Client: The target is a STAS/SEC14 domain-containing protein from Chloroflexota: MEWTVSFLSNQQIVVIQTHGVADQTSILEMVKIIPKTMAQYKSRRLLIDHSAISSVSGSIVDIYNRPQELREIGVPSSVKIAEVVLHAHKEHFAFLETVCRNRGFDFLIFDDRESAIQWLTNEPLM

The starting antibody Fv is: VH: QVQLQQSDAELVKPGASVKISCKASGYTFSTSYIHWAKQKPEQGLEWIGYIDIYKNKTKYNEKFKGKATLTADKSSSTAYMQLNSLTSEDSAVYFCKRSSFDHWGQGTTLTVSS VL: DIQMTQSPASLSVSVGETVTITCRASENIYNDLAWYQQKQGKSPQLLVYAADFLADGVPSRFSGSGSGTQYSLKINSLQSEDFGSYYCQHDLDGTLTFGGGTRLEIK

Folding the sequences together gives this model.
């Protein structure tokens, strides 16, 4: 999996656009860049756009452990996380959403980038 | 603008129950969390619990299990905390807050007296 | 549950002085720590999040630092409006833990 990072300065959103195969190893490599990137832009709004991935894989155990991995990598619970996902991958990411929210992350999935941005910005920044 | 408007101060007798409300405006309530905290006069803050409004799931501080019950109504954008079997130890200011943003309710003063 | 020990409990200082308040966690909290200021009769206001990021509109005389189990809030060149109470807060899996508070008073 490859990714690019951008920043929407008016909305104060860090955007990560992904491409290729999203497997457990490559997902964790991508997640490791988040703390530094969020610190660089001083932002608590994260959009991960998976609309260009070709496939996603991961065991139930991999997904179940993701919230603890996020904390250990240094993604704080104060970060609001939106993920844009294709319909074909929705079952995988809906389970991730449930697991993350059960562990206190403000995390939602969306069908398109516009809806994700609207949710991330429906509130003034602190 | 984001606001969390709490219900008015309550004066109640020991053994009664009270239900405190927290009405949200200016953001998307239905996908958020609401936390509750207790503060006795000139004392620190104590976390009571939260409700995940999107998943309709609650989590409580063990100290408040059986004392507090957290609910929410998506249609009115209002979170509620019920406190049962009130004693003088329950006299405090109670706050609601959002977990994603630094917005606290103004507080609700509860006085339990005989 | 993670315990948060905040010190000092109170501090009497003059305008212009530098103040440091500390919080110690019973285990690693991965910089997931906030600092709040509370004025008498008001709700708390966020100063710092993620250990060392200033909230919008907070004066630069405030700074947060720390990692692992030990964190600090520093106020350089104290102003009259800085008197009040200060709390650290940790969030683990949605469970909030507050420090015991620090009352900052005019000497």
């Amino acid at each position: 999996m490859e990714w690019t990072v951008s920043f929407l300065s008016n909305q104060q959103i860090v955007v990560i656009q992904t491409h290729g195969v999203a497997d457990q190893t490559s997902i964790l490599e991508m997640v490791k860049i988040i703390p530094k990137t969020m610190a660089q832009y001083k932002s608590r709004r994260l959009l991960i756009d998976h609309s260009a991935i070709s496939s996603v894989s991961g065991s139930i155990v991999d997904i179940y452990n993701r919230p603890q991995e996020l904390r250990e990598i240094g993604v704080p619970s104060s970060v609001k996380i939106a993920e844009v996902v294709l319909h074909a991958h929705k079952e995988h990411f809906a389970f991730l959403e449930t697991v993350c929210r059960n562990r206190g992350f403000d995390f939602l999935i969306f069908d398109d980038r516009e809806s994700a941005i609207q949710w991330l910005t429906n509130e003034p920044l602190m | 603008q984001v606001q969390l408007q709490q219900s008015d101060a309550e004066l109640v007798k020991p053994g009664a129950s009270v239900k405190i409300s927290c009405k949200a405006s200016g953001y998307t309530f239905s996908t958020s969390y609401i936390h509750w905290a207790k503060q006795k006069p000139e004392q620190g803050l104590e976390w009571i619990g939260y409700i995940d409004i999107y998943k309709n799931k609650t989590k409580y501080n063990e100290k408040f299990k059986g004392k507090a019950t957290l609910t929410a109504d998506k249609s009115s954008s209002t979170a509620y905390m019920q406190l049962n079997s009130l004693t003088s130890e329950d006299s405090a200011v109670y706050f609601c807050k959002r977990s994603s943003f630094d917005h606290w309710g103004q507080g609700t003063t509860l006085t339990v007296s005989s | 549950d993670i315990q948060m020990t905040q010190s000092p409990a109170s501090l009497s200082v003059s305008v212009g002085e530098t103040v440091t308040i500390t919080c110690r966690a019973s285990e690693n909290i991965y910089n997931d720590l906030a600092w709040y200021q509370q004025k008498q009769g008001k709700s708390p206001q966020l100063l710092v999040y993620a250990a060392d990021f200033l909230a919008d509109g907070v004066p630069s005389r405030f700074s947060g630092s720390g990692s692992g189990t030990q964190y600090s809030l520093k106020i350089n060149s104290l102003q009259s409006e800085d008197f009040g109470s200060y709390y650290c807060q940790h969030d683990l899996d949605g469970t909030l833990t507050f420090g015991g508070g620090t009352r900052l008073e005019i000497k």

Where do they meet?

Consultant: The site spans helical target residues, including Arg71, Glu97 and Arg101, strand residue Leu108, and loops around Ser77, Gly104 and Met126. Binder residues carry VH or VL, and numbering is sequential along each chain. All structures and outcomes are computed; no design has been made or measured.

Client: What about VH tyrosine 54 to phenylalanine with VL tyrosine 30 to glycine?

Consultant: Predicted binding is greatly reduced. Originally, VH Tyr54 in CDR-H2 lies against target Arg101 and Leu108, and VL Tyr30 in CDR-L1 against Arg71 and Glu72. The variant has no reliable pose, and either the missing hydroxyl or the missing ring could be responsible.

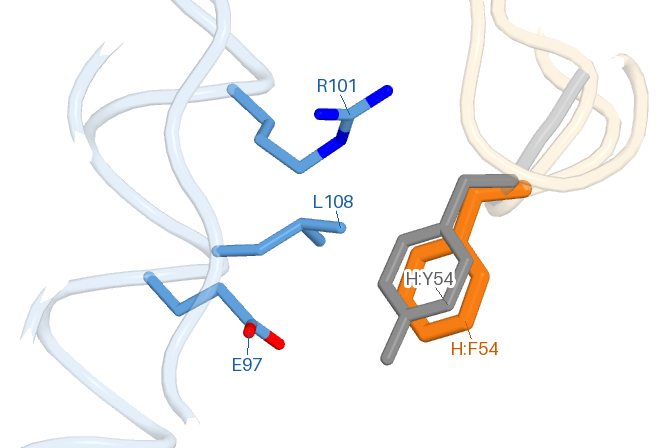
VH tyrosine 54 (gray) to phenylalanine (orange), overlaid on the earlier pose, with target Glu97, Arg101 and Leu108 (blue). Only one of the repeated predictions is pictured each time, with dashes for its possible hydrogen bonds; the text counts only contacts that most of the models share.

Client: And VL aspartate 56 to tyrosine, in CDR-L2?

Consultant: It ranks higher and becomes the incumbent, the design that further changes build on. The backbone hydrogen bond to target Met126 persists, while packing there and between VH Tyr27 and target Glu123 disappears. These contacts don't explain the gain.

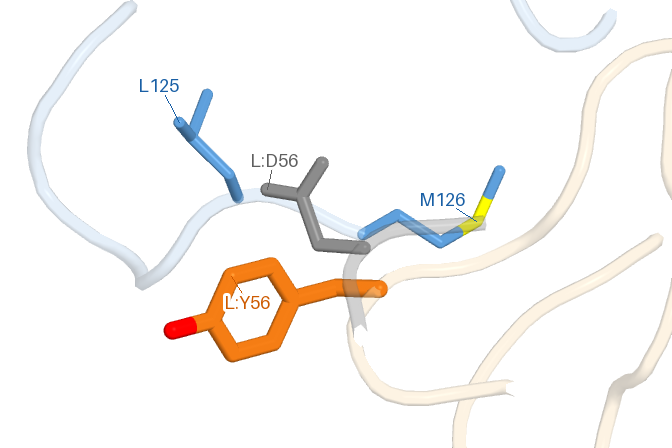
VL aspartate 56 to tyrosine, with target Leu125 and Met126.

Client: VH serine 100 to methionine, in CDR-H3?

Consultant: Predicted affinity falls sharply. Serine has no consistent partner. Methionine reaches target Ser78 and VL Tyr30 gains a hydrogen bond to Gln68, but VH Tyr33 loses its packing against Gly104 and Phe105. The added bulk may shift the interface.

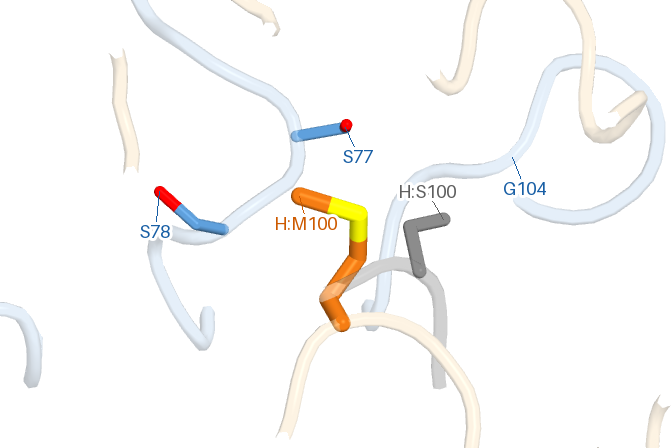
VH serine 100 to methionine, with target Ser77, Ser78 and Gly104.

Client: How about VH aspartate 52 to glutamate with VH aspartate 102 to glutamate?

Consultant: The pair ranks far lower, with no dependable pose. In the incumbent, VH Asp52 in CDR-H2 forms a salt bridge with target Arg101, while VH Asp102 in CDR-H3 touches Met126 near the like-charged Glu123. Both charges are preserved, which suggests that length matters.

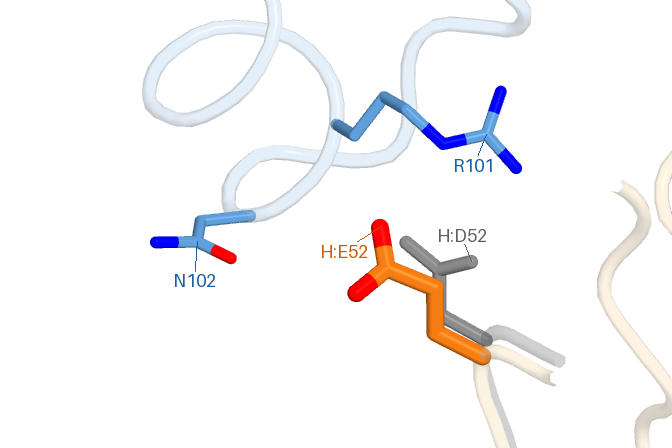
VH aspartate 52 to glutamate, overlaid on the earlier pose, with target Arg101 and Asn102.

Client: VL phenylalanine 53 to asparagine?

Consultant: This is expected to be a much weaker binder. The CDR-L2 ring rests on target Ala39, a nonpolar contact that a small amide probably cannot replace. The variant's placement is uncertain.

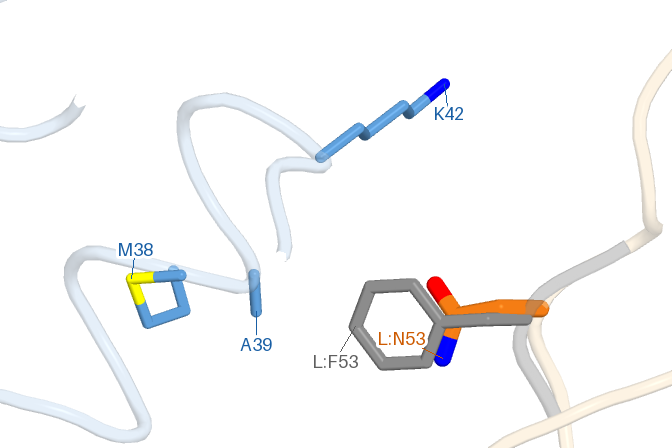
VL phenylalanine 53 to asparagine, overlaid on the earlier pose, with target Met38, Ala39 and Lys42.

Client: What does VH aspartate 52 to lysine do?

Consultant: The modelled interaction gets far weaker, and no clear pose emerges. A positive charge replaces the salt-bridge partner of target Arg101 and would likely repel it.

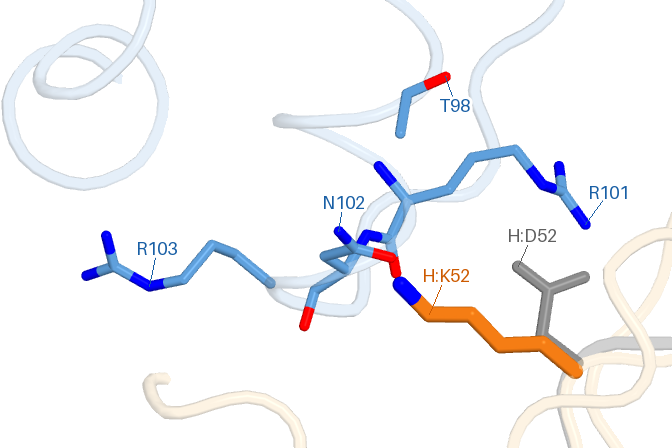
VH aspartate 52 to lysine, overlaid on the earlier pose, with target Thr98, Arg101, Asn102 and Arg103.

Client: And VH aspartate 52 to glutamate alone?

Consultant: Predicted affinity falls steeply, leaving the pose unresolved. Negative charge is apparently insufficient: the bridge to target Arg101 seems to need aspartate's shorter reach. This change could account for the earlier double-glutamate result.

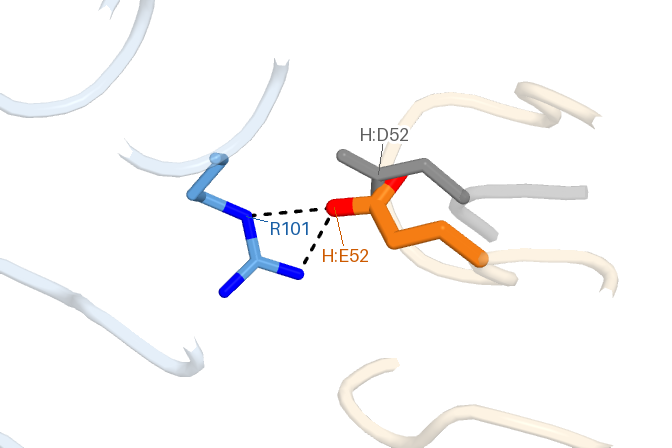
VH aspartate 52 to glutamate, with target Arg101.

Client: VL tyrosine 30 to leucine?

Consultant: It ranks far lower and cannot be placed reliably. Leucine lacks both the flat ring and the hydroxyl, which may suit the long, charged side chains of target Arg71 and Glu72.

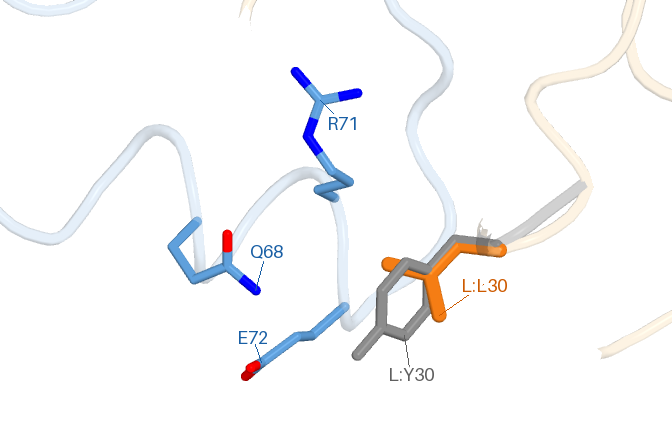
VL tyrosine 30 to leucine, overlaid on the earlier pose, with target Gln68, Arg71 and Glu72.

Client: What of VH aspartate 102 to proline with VL tyrosine 30 to phenylalanine?

Consultant: Predicted binding is greatly reduced, with no trustworthy pose. Proline could distort CDR-H3 beside target Met126, or the tyrosine hydroxyl could matter near Arg71 and Glu72. The two effects cannot be separated.

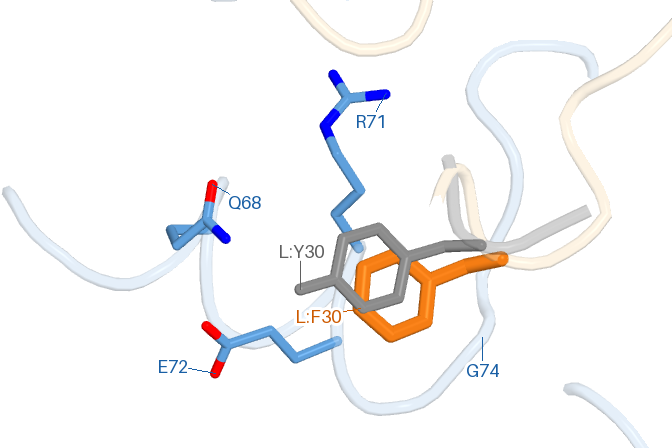
VL tyrosine 30 to phenylalanine, overlaid on the earlier pose, with target Gln68, Arg71, Glu72 and Gly74.

Client: VL glycine 94 to tyrosine, in CDR-L3?

Consultant: The modelled interaction gets much weaker. Glycine only grazes target Arg103 and Gly104. Tyrosine settles against Gly104, but VH Tyr33 loses packing with Gly104 and Phe105, as does VL Asp32 with Pro76. That suggests crowding.

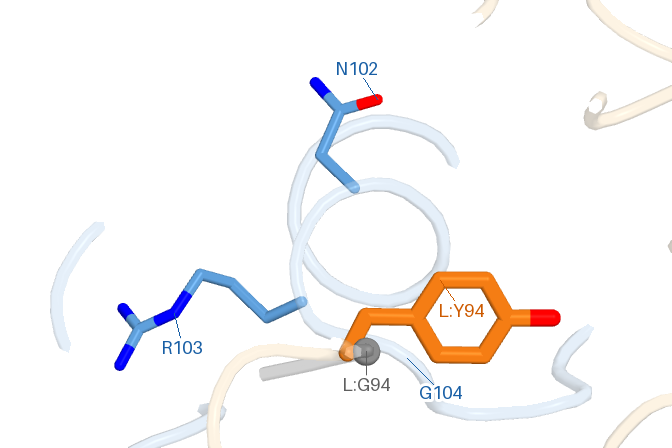
VL glycine 94 to tyrosine, with target Asn102, Arg103 and Gly104.

Client: VH phenylalanine 101 to serine together with VL tyrosine 49 to valine?

Consultant: A far weaker binder is expected. VH Phe101 in CDR-H3 covers target Ser77 and Ser78, and framework VL Tyr49 meets Arg44. Neither smaller replacement holds a contact, and VL Phe53 leaves Ala39. Either ring's loss could be to blame.

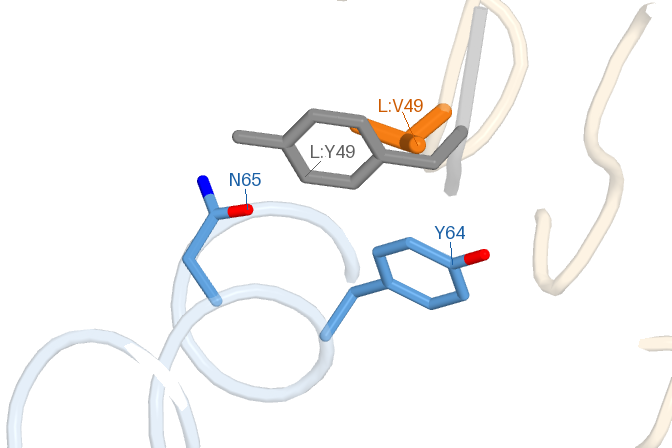
VL tyrosine 49 to valine, the old binder overlaid on the new pose, with target Tyr64 and Asn65.

Client: VL tyrosine 30 to isoleucine plus VL phenylalanine 53 to serine?

Consultant: This variant ranks far lower, and its pose is uncertain. It removes the rings that meet target Arg71, Glu72 and Ala39, so lost packing is a plausible cause.

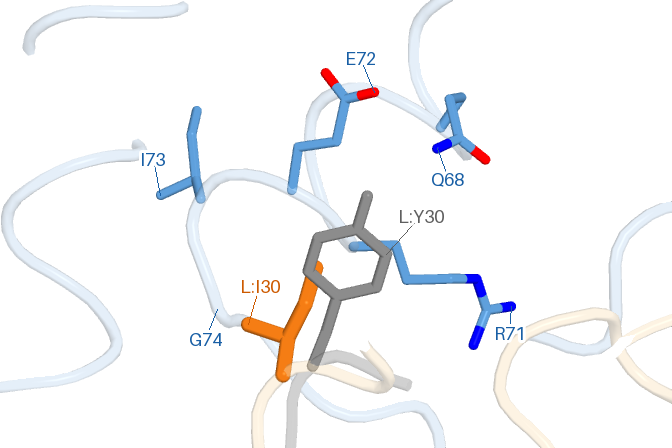
VL tyrosine 30 to isoleucine, overlaid on the earlier pose, with target residues including Arg71 and Glu72.

Client: VH tyrosine 54 to histidine with VH lysine 55 to leucine, both in CDR-H2?

Consultant: Predicted binding is improved, and both join the incumbent. Histidine keeps the packing against target Arg101 and Leu108 and adds a hydrogen bond to Glu97. Leucine gives up lysine's salt bridge to Glu97 and hydrogen bond to Thr98, yet still lies against Thr98 and Arg101. Histidine may take over the polar role, but neither change can be credited alone.

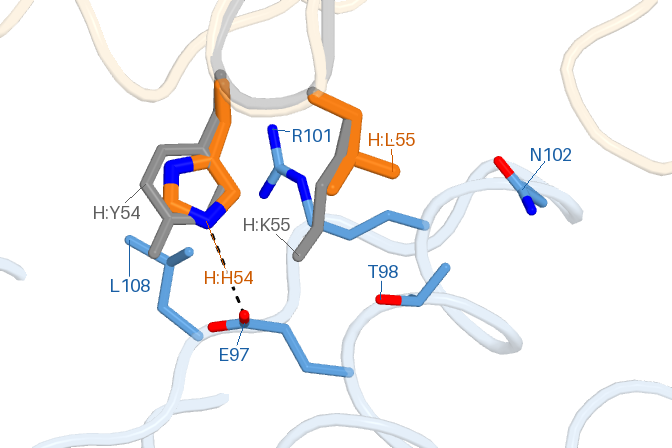
VH lysine 55 to leucine and tyrosine 54 to histidine, with target Glu97, Thr98, Arg101, Asn102 and Leu108.

Client: VH arginine 98 to serine, in CDR-H3?

Consultant: Predicted binding is essentially unchanged, so the incumbent stays. The salt bridge to target Glu123 goes, along with packing by VH Phe101 and VH Asp102. In possible compensation, VH Ser100 gains a hydrogen bond to target Asp106, and VL Asp91 gains packing against Ser77.

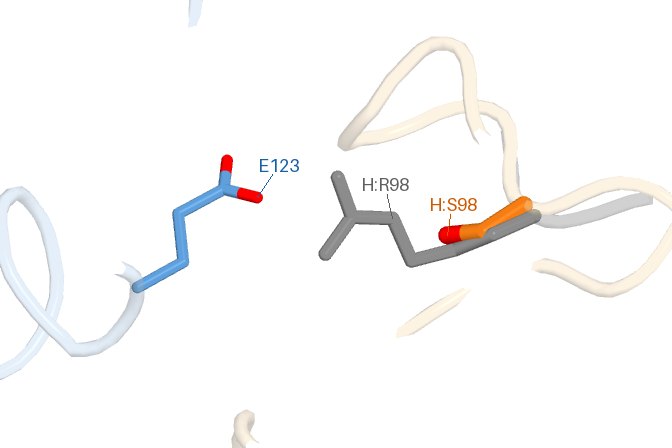
VH arginine 98 to serine, with target Glu123.

Client: And VL tyrosine 49 to glycine?

Consultant: Predicted affinity falls. The incumbent's ring contacts target Arg44 and Met126, whereas glycine merely brushes Met126. VH Tyr33, VH Phe101 and VH Asp102 each lose a contact too. Extra packing by VL Phe53 and a salt bridge from VL Asp32 to target Arg71 apparently don't make up for this.

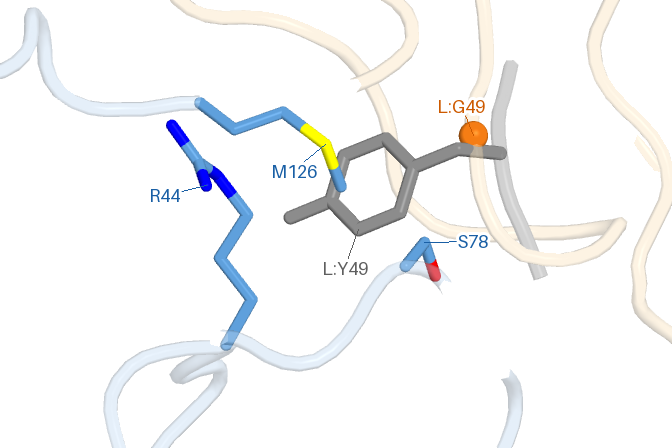
VL tyrosine 49 to glycine, with target Arg44, Ser78 and Met126.

Client: VH tyrosine 33 to phenylalanine, in CDR-H1?

Consultant: Predicted affinity rises, and the change is kept. The ring still sits against target Arg101, Gly104 and Phe105, though the hydrogen bonds to the Arg101 and Phe105 backbone vanish. Perhaps those bonds don't repay the cost of stripping water from the hydroxyl.

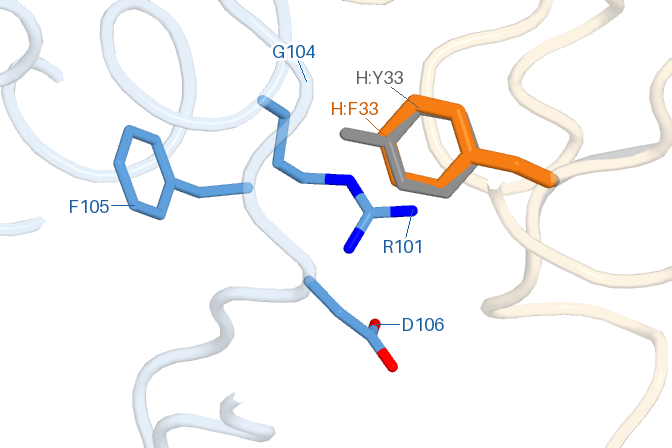
VH tyrosine 33 to phenylalanine, with target Arg101, Gly104, Phe105 and Asp106.

Client: Which design is best overall?

Consultant: The one carrying VL Tyr56, VH His54, VH Leu55 and VH Phe33. It ranks far higher than the start, with a confidently predicted interface in which VL Tyr56 now packs against target Met126.

Its sequence is: VH: QVQLQQSDAELVKPGASVKISCKASGYTFSTSFIHWAKQKPEQGLEWIGYIDIHLNKTKYNEKFKGKATLTADKSSSTAYMQLNSLTSEDSAVYFCKRSSFDHWGQGTTLTVSS VL: DIQMTQSPASLSVSVGETVTITCRASENIYNDLAWYQQKQGKSPQLLVYAADFLAYGVPSRFSGSGSGTQYSLKINSLQSEDFGSYYCQHDLDGTLTFGGGTRLEIK

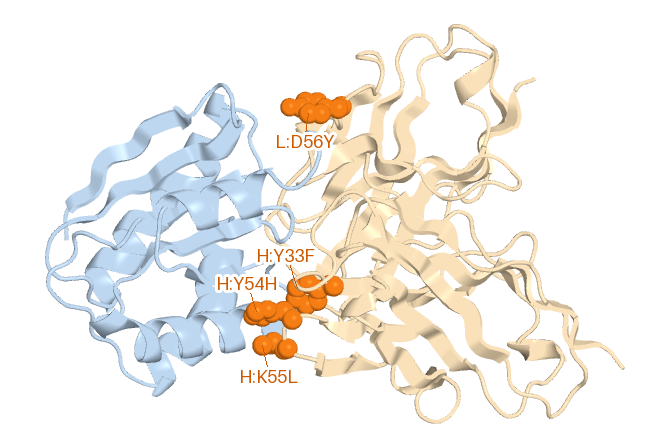
The whole final complex, target pale blue and binder pale orange, with side chains that differ from the start as orange spheres.

Client: So what does this target want from a binder?

Consultant: The predictions favor surrounding target Arg101 with a short acid at VH 52, a nonpolar ring at VH 33, and histidine paired with leucine at VH 54 and 55. They also favor tyrosine at VL 30, 49 and 56 and phenylalanine at VL 53. VH Phe101 may help, though its effect is never isolated, while the VH Arg98 salt bridge appears replaceable. They argue against lengthening VH Asp52 or reversing its charge, removing those VL rings, and adding bulk at VH Ser100 or VL Gly94.